User: The target is a coiled coil domain-containing protein from Anaerolineae.

Target sequence: MLNLNKQTIEAYQQKMRAQIKEMKAGMQMLEARAENTGADMRIQYQKNMNDWKSRIEEIEAKLNKLSGSSEDAWNDIRSGIDNTMNELQTSIQKAIDQLKN

Starting nanobody, numbered sequentially along the chain: QVQLVESGGGLVQTGDSLRLSCAASGRTFSDYGMGWFRQAPGKERELVAAISASGVFTYYADFAKGRFTISRDNAKNMLYLRMSSLKPEDTAVYYCAALRKFFAEGSEEFAEYWGQGTQVTVSS

In silico complex, binder last:
Amino acid sequence: MLNLNKQTIEAYQQKMRAQIKEMKAGMQMLEARAENTGADMRIQYQKNMNDWKSRIEEIEAKLNKLSGSSEDAWNDIRSGIDNTMNELQTSIQKAIDQLKN
Amino acid sequence: QVQLVESGGGLVQTGDSLRLSCAASGRTFSDYGMGWFRQAPGKERELVAAISASGVFTYYADFAKGRFTISRDNAKNMLYLRMSSLKPEDTAVYYCAALRKFFAEGSEEFAEYWGQGTQVTVSS
Repeated sequence: MLNLNKQTIEAYQQKMRAQIKEMKAGMQMLEARAENTGADMRIQYQKNMNDWKSRIEEIEAKLNKLSGSSEDAWNDIRSGIDNTMNELQTSIQKAIDQLKN
Repeated sequence: QVQLVESGGGLVQTGDSLRLSCAASGRTFSDYGMGWFRQAPGKERELVAAISASGVFTYYADFAKGRFTISRDNAKNMLYLRMSSLKPEDTAVYYCAALRKFFAEGSEEFAEYWGQGTQVTVSS
């Protein structure tokens, strides 16, 4: 069980922000490579990109709310962030694997 | 400077599993993507797997997919490669490397620092 304190919250926030930074870098690479694909593929990547950006914004907002949270609220917010991060990682990784160039 | 030291190699039998480790020291390990490469006698060195600096993304060569797993522990400055279902063709010297760029598929030209290598030998 994770005990709620300032250091624990800050460590989690730093970890998540580092992961978000890498996701954004992966998304920029995908956007650049998608410009060299056919129209149908480009449309699909743009739809994915919009969804990913929206989910990242949700995570960033939740990360900002972690300070001052009760122990129960902290665990719920963190679980939601973790789930969304895992879904994003899987979706972006799949797109990276599909471009393989 | 980053120093990389591999361990965990050895002689194993076909079908065995083996975990390689790479200990990093020096500059901040968490700033680098990392890769495992291998070189069999008479062959060019080839990428086995790569992992991004925070561990969010991974890449595997076709021969490694489904059999090998790359992972890292940034708190301990460690990189790992778990190899399962080993075959004689996996026999090689395995190297860990710190990468300037993670997304350069199959490109050892982005490796900035290398370990000394650890021998893996898979017998029939």

Advisor: All structures and binding changes here are computed predictions, unconfirmed by measurement.

User: Tell me whether the binder mutation Ala104 to Ser affects binding.

Advisor: It seems to: predicted binding improves. Neither side chain at this CDR3 position steadily touches the target, so contacts don't explain the gain. This mutant becomes the template.

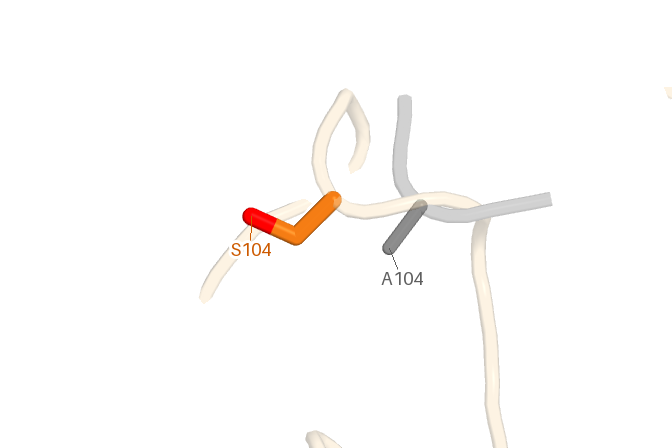
Ala104 to Ser, old side chain gray and new orange, with no target residues (blue elsewhere) near enough to draw. Dashes in these pictures mark polar contacts in a single prediction; a bond that most other predictions lack is treated as absent in the text.

User: Is binding enhanced by Ala53 to Tyr?

Advisor: No, it is predicted to diminish. This CDR2 residue keeps its backbone hydrogen bond to the target's Glu22, and the ring now packs against that glutamate, possibly crowding it. Ala53 stays.

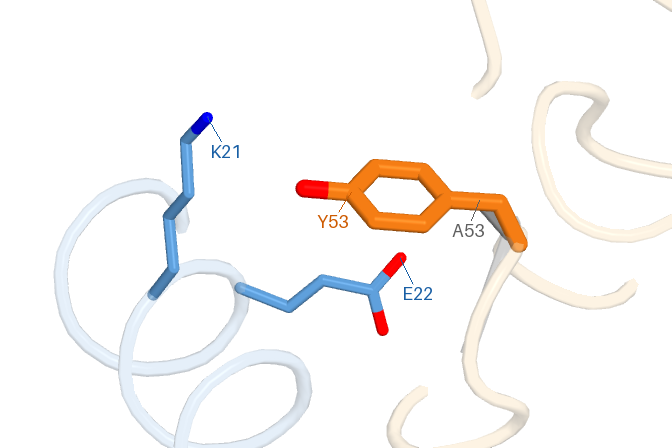
Ala53 to Tyr, beside target Lys21 and Glu22.

User: Would Ser52 to Lys make a stronger or weaker candidate?

Advisor: Much weaker, the predictions suggest. Ser52 in CDR2 hydrogen-bonds to the target's Glu22, whereas the mutant has no reliable placement. Lysine's charge is complementary, but it is probably too long.

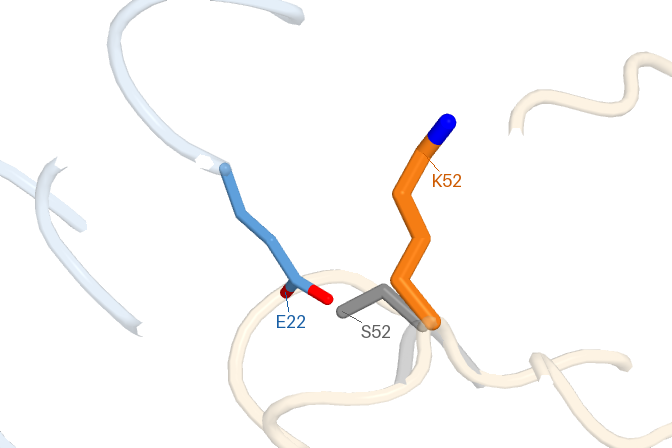
Ser52 to Lys, overlaid on the template's pose near target Glu22.

User: Characterise the outcome of Phe57 to Ile.

Advisor: Improved predicted binding. In CDR2, phenylalanine packs against the target's Met23, Ile92, Gln93 and Ile96; isoleucine keeps only Met23 and Ile96. The binder shifts, losing some contacts at positions 53 and 54, while its Thr58 gains a hydrogen bond to target Gln93 and its Tyr59 meets target Met29. That repositioning may explain the gain. This becomes the template.

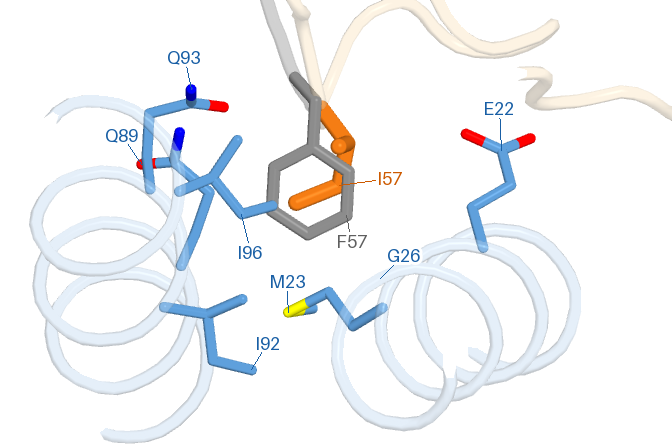
Phe57 to Ile, among target Met23, Ile92, Gln93 and Ile96.

User: Does Ala53 to Glu affect binding?

Advisor: It seems to: modelled binding weakens. Alanine only grazes the target's Glu22, and glutamate puts a second negative charge beside it, probably causing repulsion. The template stands.

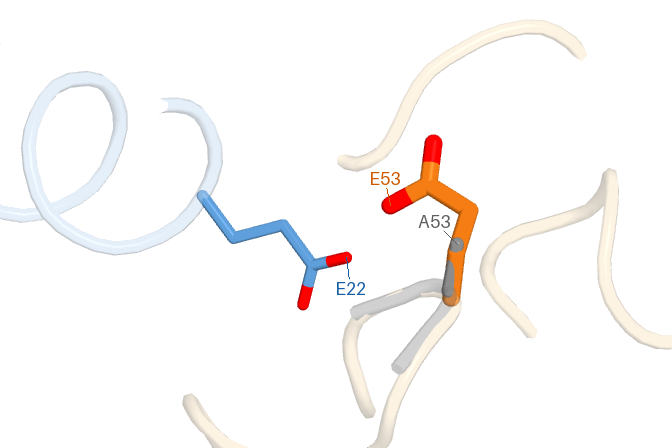
Ala53 to Glu, beside target Glu22.

User: Does Thr58 to Arg enhance binding?

Advisor: No, predicted binding falls sharply. Thr58 in CDR2 makes two hydrogen bonds to the target's Gln93, one through its backbone. With arginine, no dependable complex emerges, perhaps because the long side chain cannot fit.

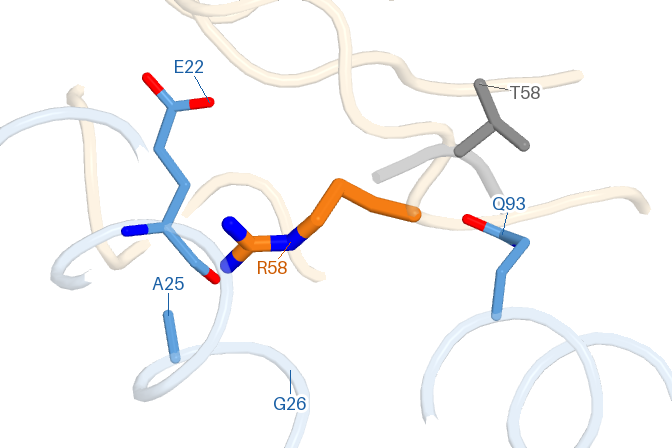
Thr58 to Arg, overlaid on the template's pose near target Glu22, Ala25, Gly26 and Gln93.

User: Is a mutant combining Gly33 to Ala, Ser54 to Thr, Lys101 to Asp and Glu105 to Asp stronger or weaker?

Advisor: Neither; it is predicted to be equivalent. Binder positions 33 (CDR1) and 101 (CDR3) make no steady contact either way. Thr54 in CDR2 keeps serine's hydrogen bonds to target Glu22 and adds packing, while the shorter Asp105 in CDR3 loses contact with target Met29 and a salt bridge to target Arg33. These effects may cancel. None is carried forward.

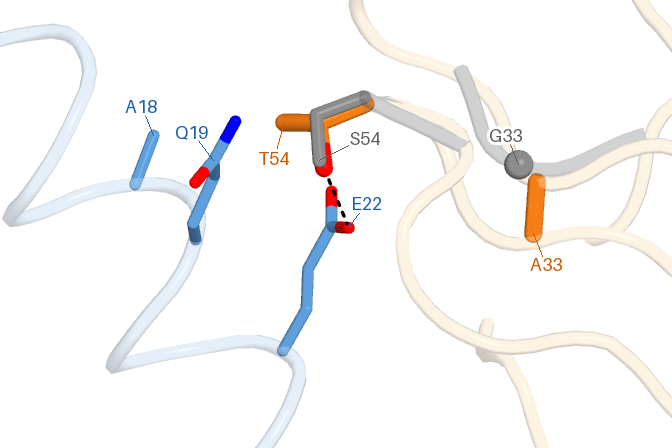
Ser54 to Thr and Gly33 to Ala, with target Ala18, Gln19 and Glu22.

User: Characterise Ser54 to Thr alone.

Advisor: Essentially unchanged predicted binding. Threonine retains the hydroxyl and both hydrogen bonds to the target's Glu22. Added packing against target Ala18, Gln19 and Glu22 brings no clear benefit, so the template keeps serine.

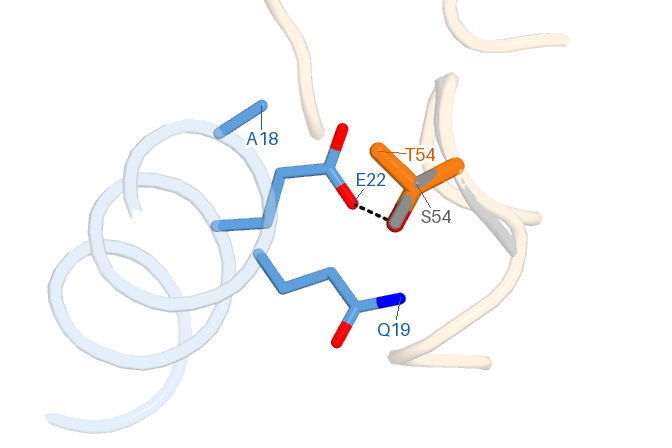
Ser54 to Thr, beside target Ala18, Gln19 and Glu22.

User: Tell me whether Ser52 to Arg, Ser54 to Val, Tyr59 to Leu and Glu105 to Tyr together affect binding.

Advisor: They seem to: predicted binding weakens greatly, with no credible pose. Both serines lose the hydroxyls that suit target Glu22. Also gone are Tyr59's hydrogen bonds to target Arg33 and Asn101, and Glu105's salt bridge to Arg33. No single mutation can be blamed.

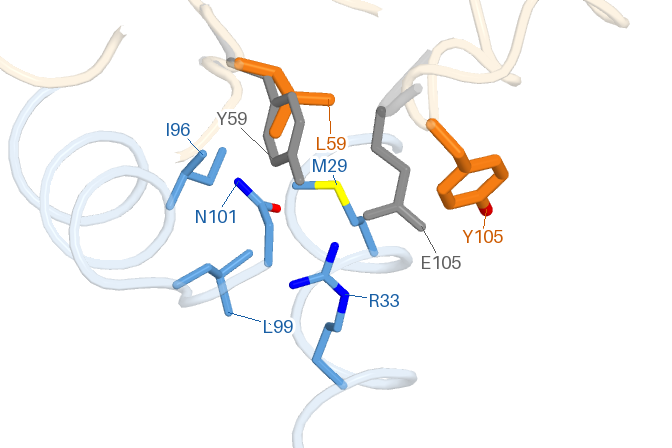
Tyr59 to Leu and Glu105 to Tyr, overlaid on the template's pose near target Met29, Arg33, Ile96 and Asn101.

User: Is binding enhanced by Gly55 to Glu?

Advisor: No, it is predicted to be greatly diminished. Gly55 in CDR2 just brushes the target's Glu22, and the mutant cannot be placed reliably. The loop may need glycine's backbone freedom, or the added charge may repel Glu22.

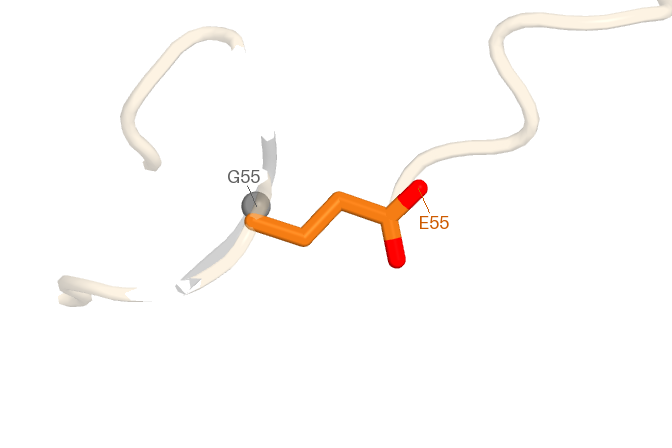
Gly55 to Glu, overlaid on the template's pose, with no target residue near enough to draw.

User: Would Phe102 to Asn be stronger or weaker?

Advisor: Far weaker, by prediction. This CDR3 ring rests against the target's Lys21, Glu22 and Ala25, and no convincing complex forms without it. Small, polar asparagine presumably cannot cover that helical surface.

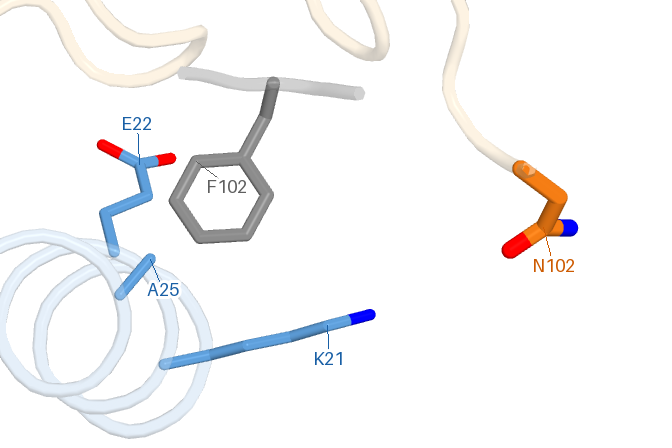
Phe102 to Asn, overlaid on the template's pose near target Lys21, Glu22 and Ala25.

User: Characterise the outcome of Ser52 to Tyr.

Advisor: Severely impaired predicted binding. Serine packs against and hydrogen-bonds to the target's Glu22; tyrosine leaves the pose uncertain despite having a hydroxyl. As with lysine, size is the likely problem.

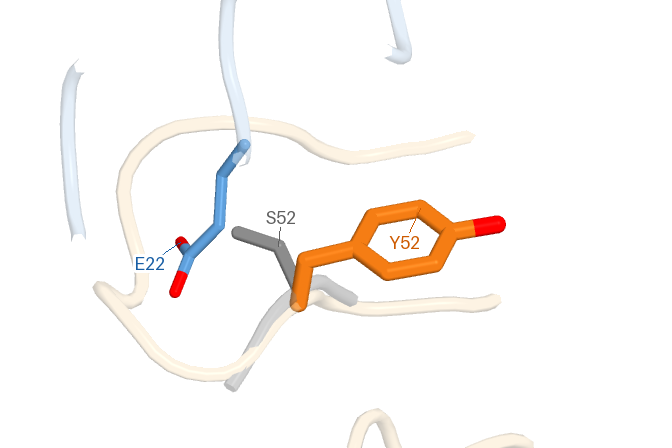
Ser52 to Tyr, overlaid on the template's pose near target Glu22.

User: Does Ala53 to Thr affect binding?

Advisor: It seems to: computed binding weakens. Threonine gains a hydrogen bond to target Glu22, but the binder's Tyr59 loses its bond to target Arg33, and its Glu105 leaves target Met29. All three larger replacements fare worse, suggesting that position 53 has little room. Alanine stays.

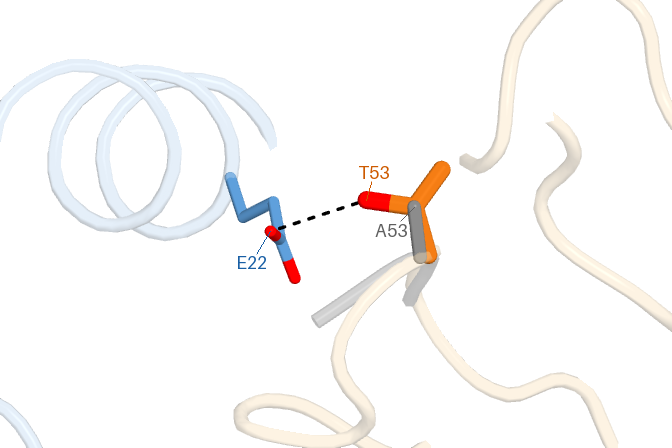
Ala53 to Thr, beside target Glu22.

User: Is binding enhanced by Ser54 to Ala?

Advisor: No, it is predicted to drop steeply. The backbone hydrogen bond to target Glu22 survives, but the side-chain one disappears. The binder shifts, and its Ile57 and Tyr59 lose their packing on target Met23 and Met29, respectively. Since threonine is tolerated, the hydroxyl appears important.

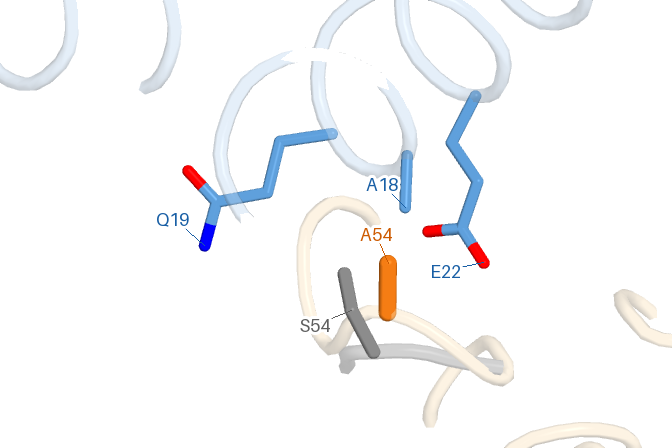
Ser54 to Ala, beside target Ala18, Gln19 and Glu22.

User: Would combining Ser54 to Thr, Val56 to Ile, Ile57 to Phe and Glu105 to Asp be stronger or weaker?

Advisor: Stronger, the predictions indicate. Thr54 keeps both hydrogen bonds to target Glu22. Ile56 in CDR2 trades packing on Glu22 for the more hydrophobic target Met23, retaining its backbone bond to target Gln89. Phe57 again reaches target Ile92 and Gln93, plus Glu22 and Gln89, while Asp105 loses the salt bridge to target Arg33.

Fuller packing may outweigh that loss, but no mutation earns individual credit: Thr54 alone is neutral, and isoleucine beats phenylalanine at 57 in the earlier background. This becomes the template.

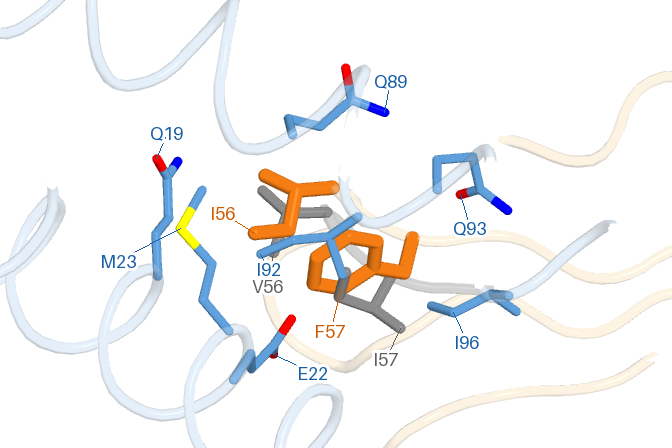
Ile57 to Phe and Val56 to Ile, among target Gln19, Met23, Gln89, Ile92, Gln93 and Ile96.

User: Characterise the outcome of Thr54 to Arg.

Advisor: Greatly impaired predicted binding. Despite its positive charge, arginine loses the side-chain hydrogen bond to target Glu22, along with packing on target Gln19. The binder's Ile56 also loses its bond to target Gln89, and its Phe103 leaves target Ala25 and Gly26. Again, a short hydroxyl side chain seems preferred.

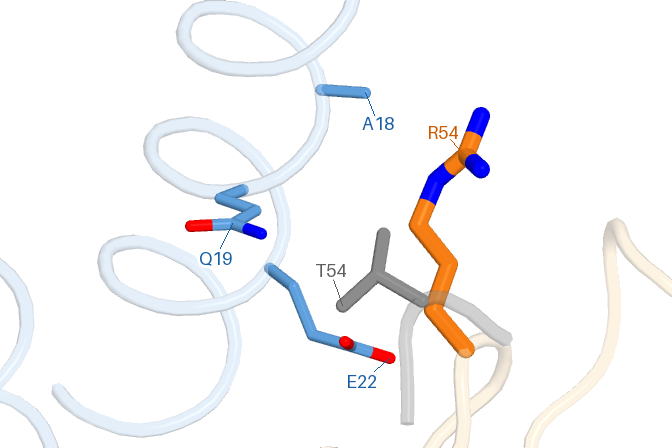
Thr54 to Arg, beside target Ala18, Gln19 and Glu22.

User: Tell me whether Lys101 to Asp affects binding.

Advisor: It doesn't appear to, in the predictions. Neither residue steadily contacts the target. The binder's Asp105 gains a salt bridge to target Arg33, while its Phe103 loses contact with target Ile96. The template keeps lysine.

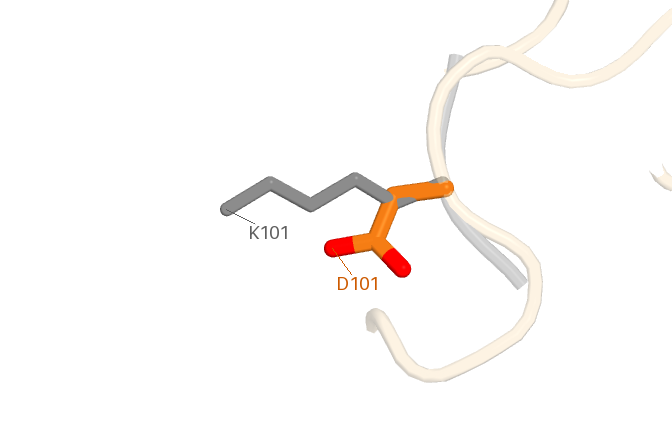
Lys101 to Asp, with no target residue near enough to draw.

User: Which design is best overall?

Advisor: The template carrying Ser54 to Thr, Val56 to Ile, Ala104 to Ser and Glu105 to Asp, with Phe57 restored. It has a confidently modelled interface and is predicted to bind far better than the start.

Its sequence: QVQLVESGGGLVQTGDSLRLSCAASGRTFSDYGMGWFRQAPGKERELVAAISATGIFTYYADFAKGRFTISRDNAKNMLYLRMSSLKPEDTAVYYCAALRKFFSDGSEEFAEYWGQGTQVTVSS

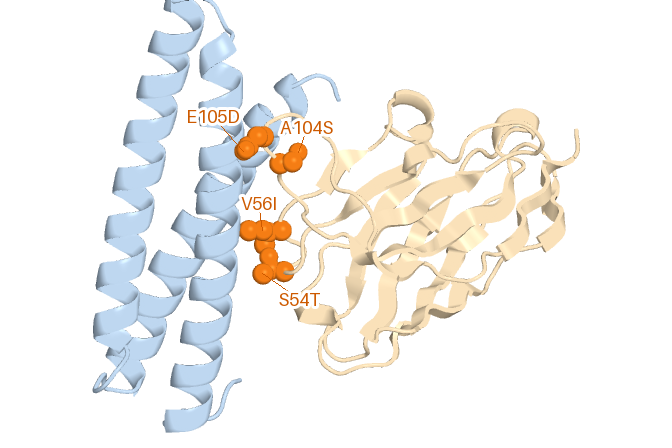
The final complex, target pale blue and binder pale orange, with side chains that differ from the start as orange spheres.

User: What does this target want from a binder?

Advisor: The predictions favor a compact CDR2 around the target's Glu22, with serine at 52, alanine at 53, serine or threonine at 54 and glycine at 55. They favor hydrophobic side chains at binder positions 56 and 57, against the target's Met23 and, for 57, Ile96, with Thr58 bonding to target Gln93. In CDR3, Phe102 appears important, and Phe103, never varied, covers target Ala25, Gly26, Met29 and Ile96. The salt bridge to target Arg33 looks dispensable.

They disfavor bulky or charged replacements at binder positions 52 to 55, losing the hydroxyl at 54, arginine at 58 and a small polar residue at 102.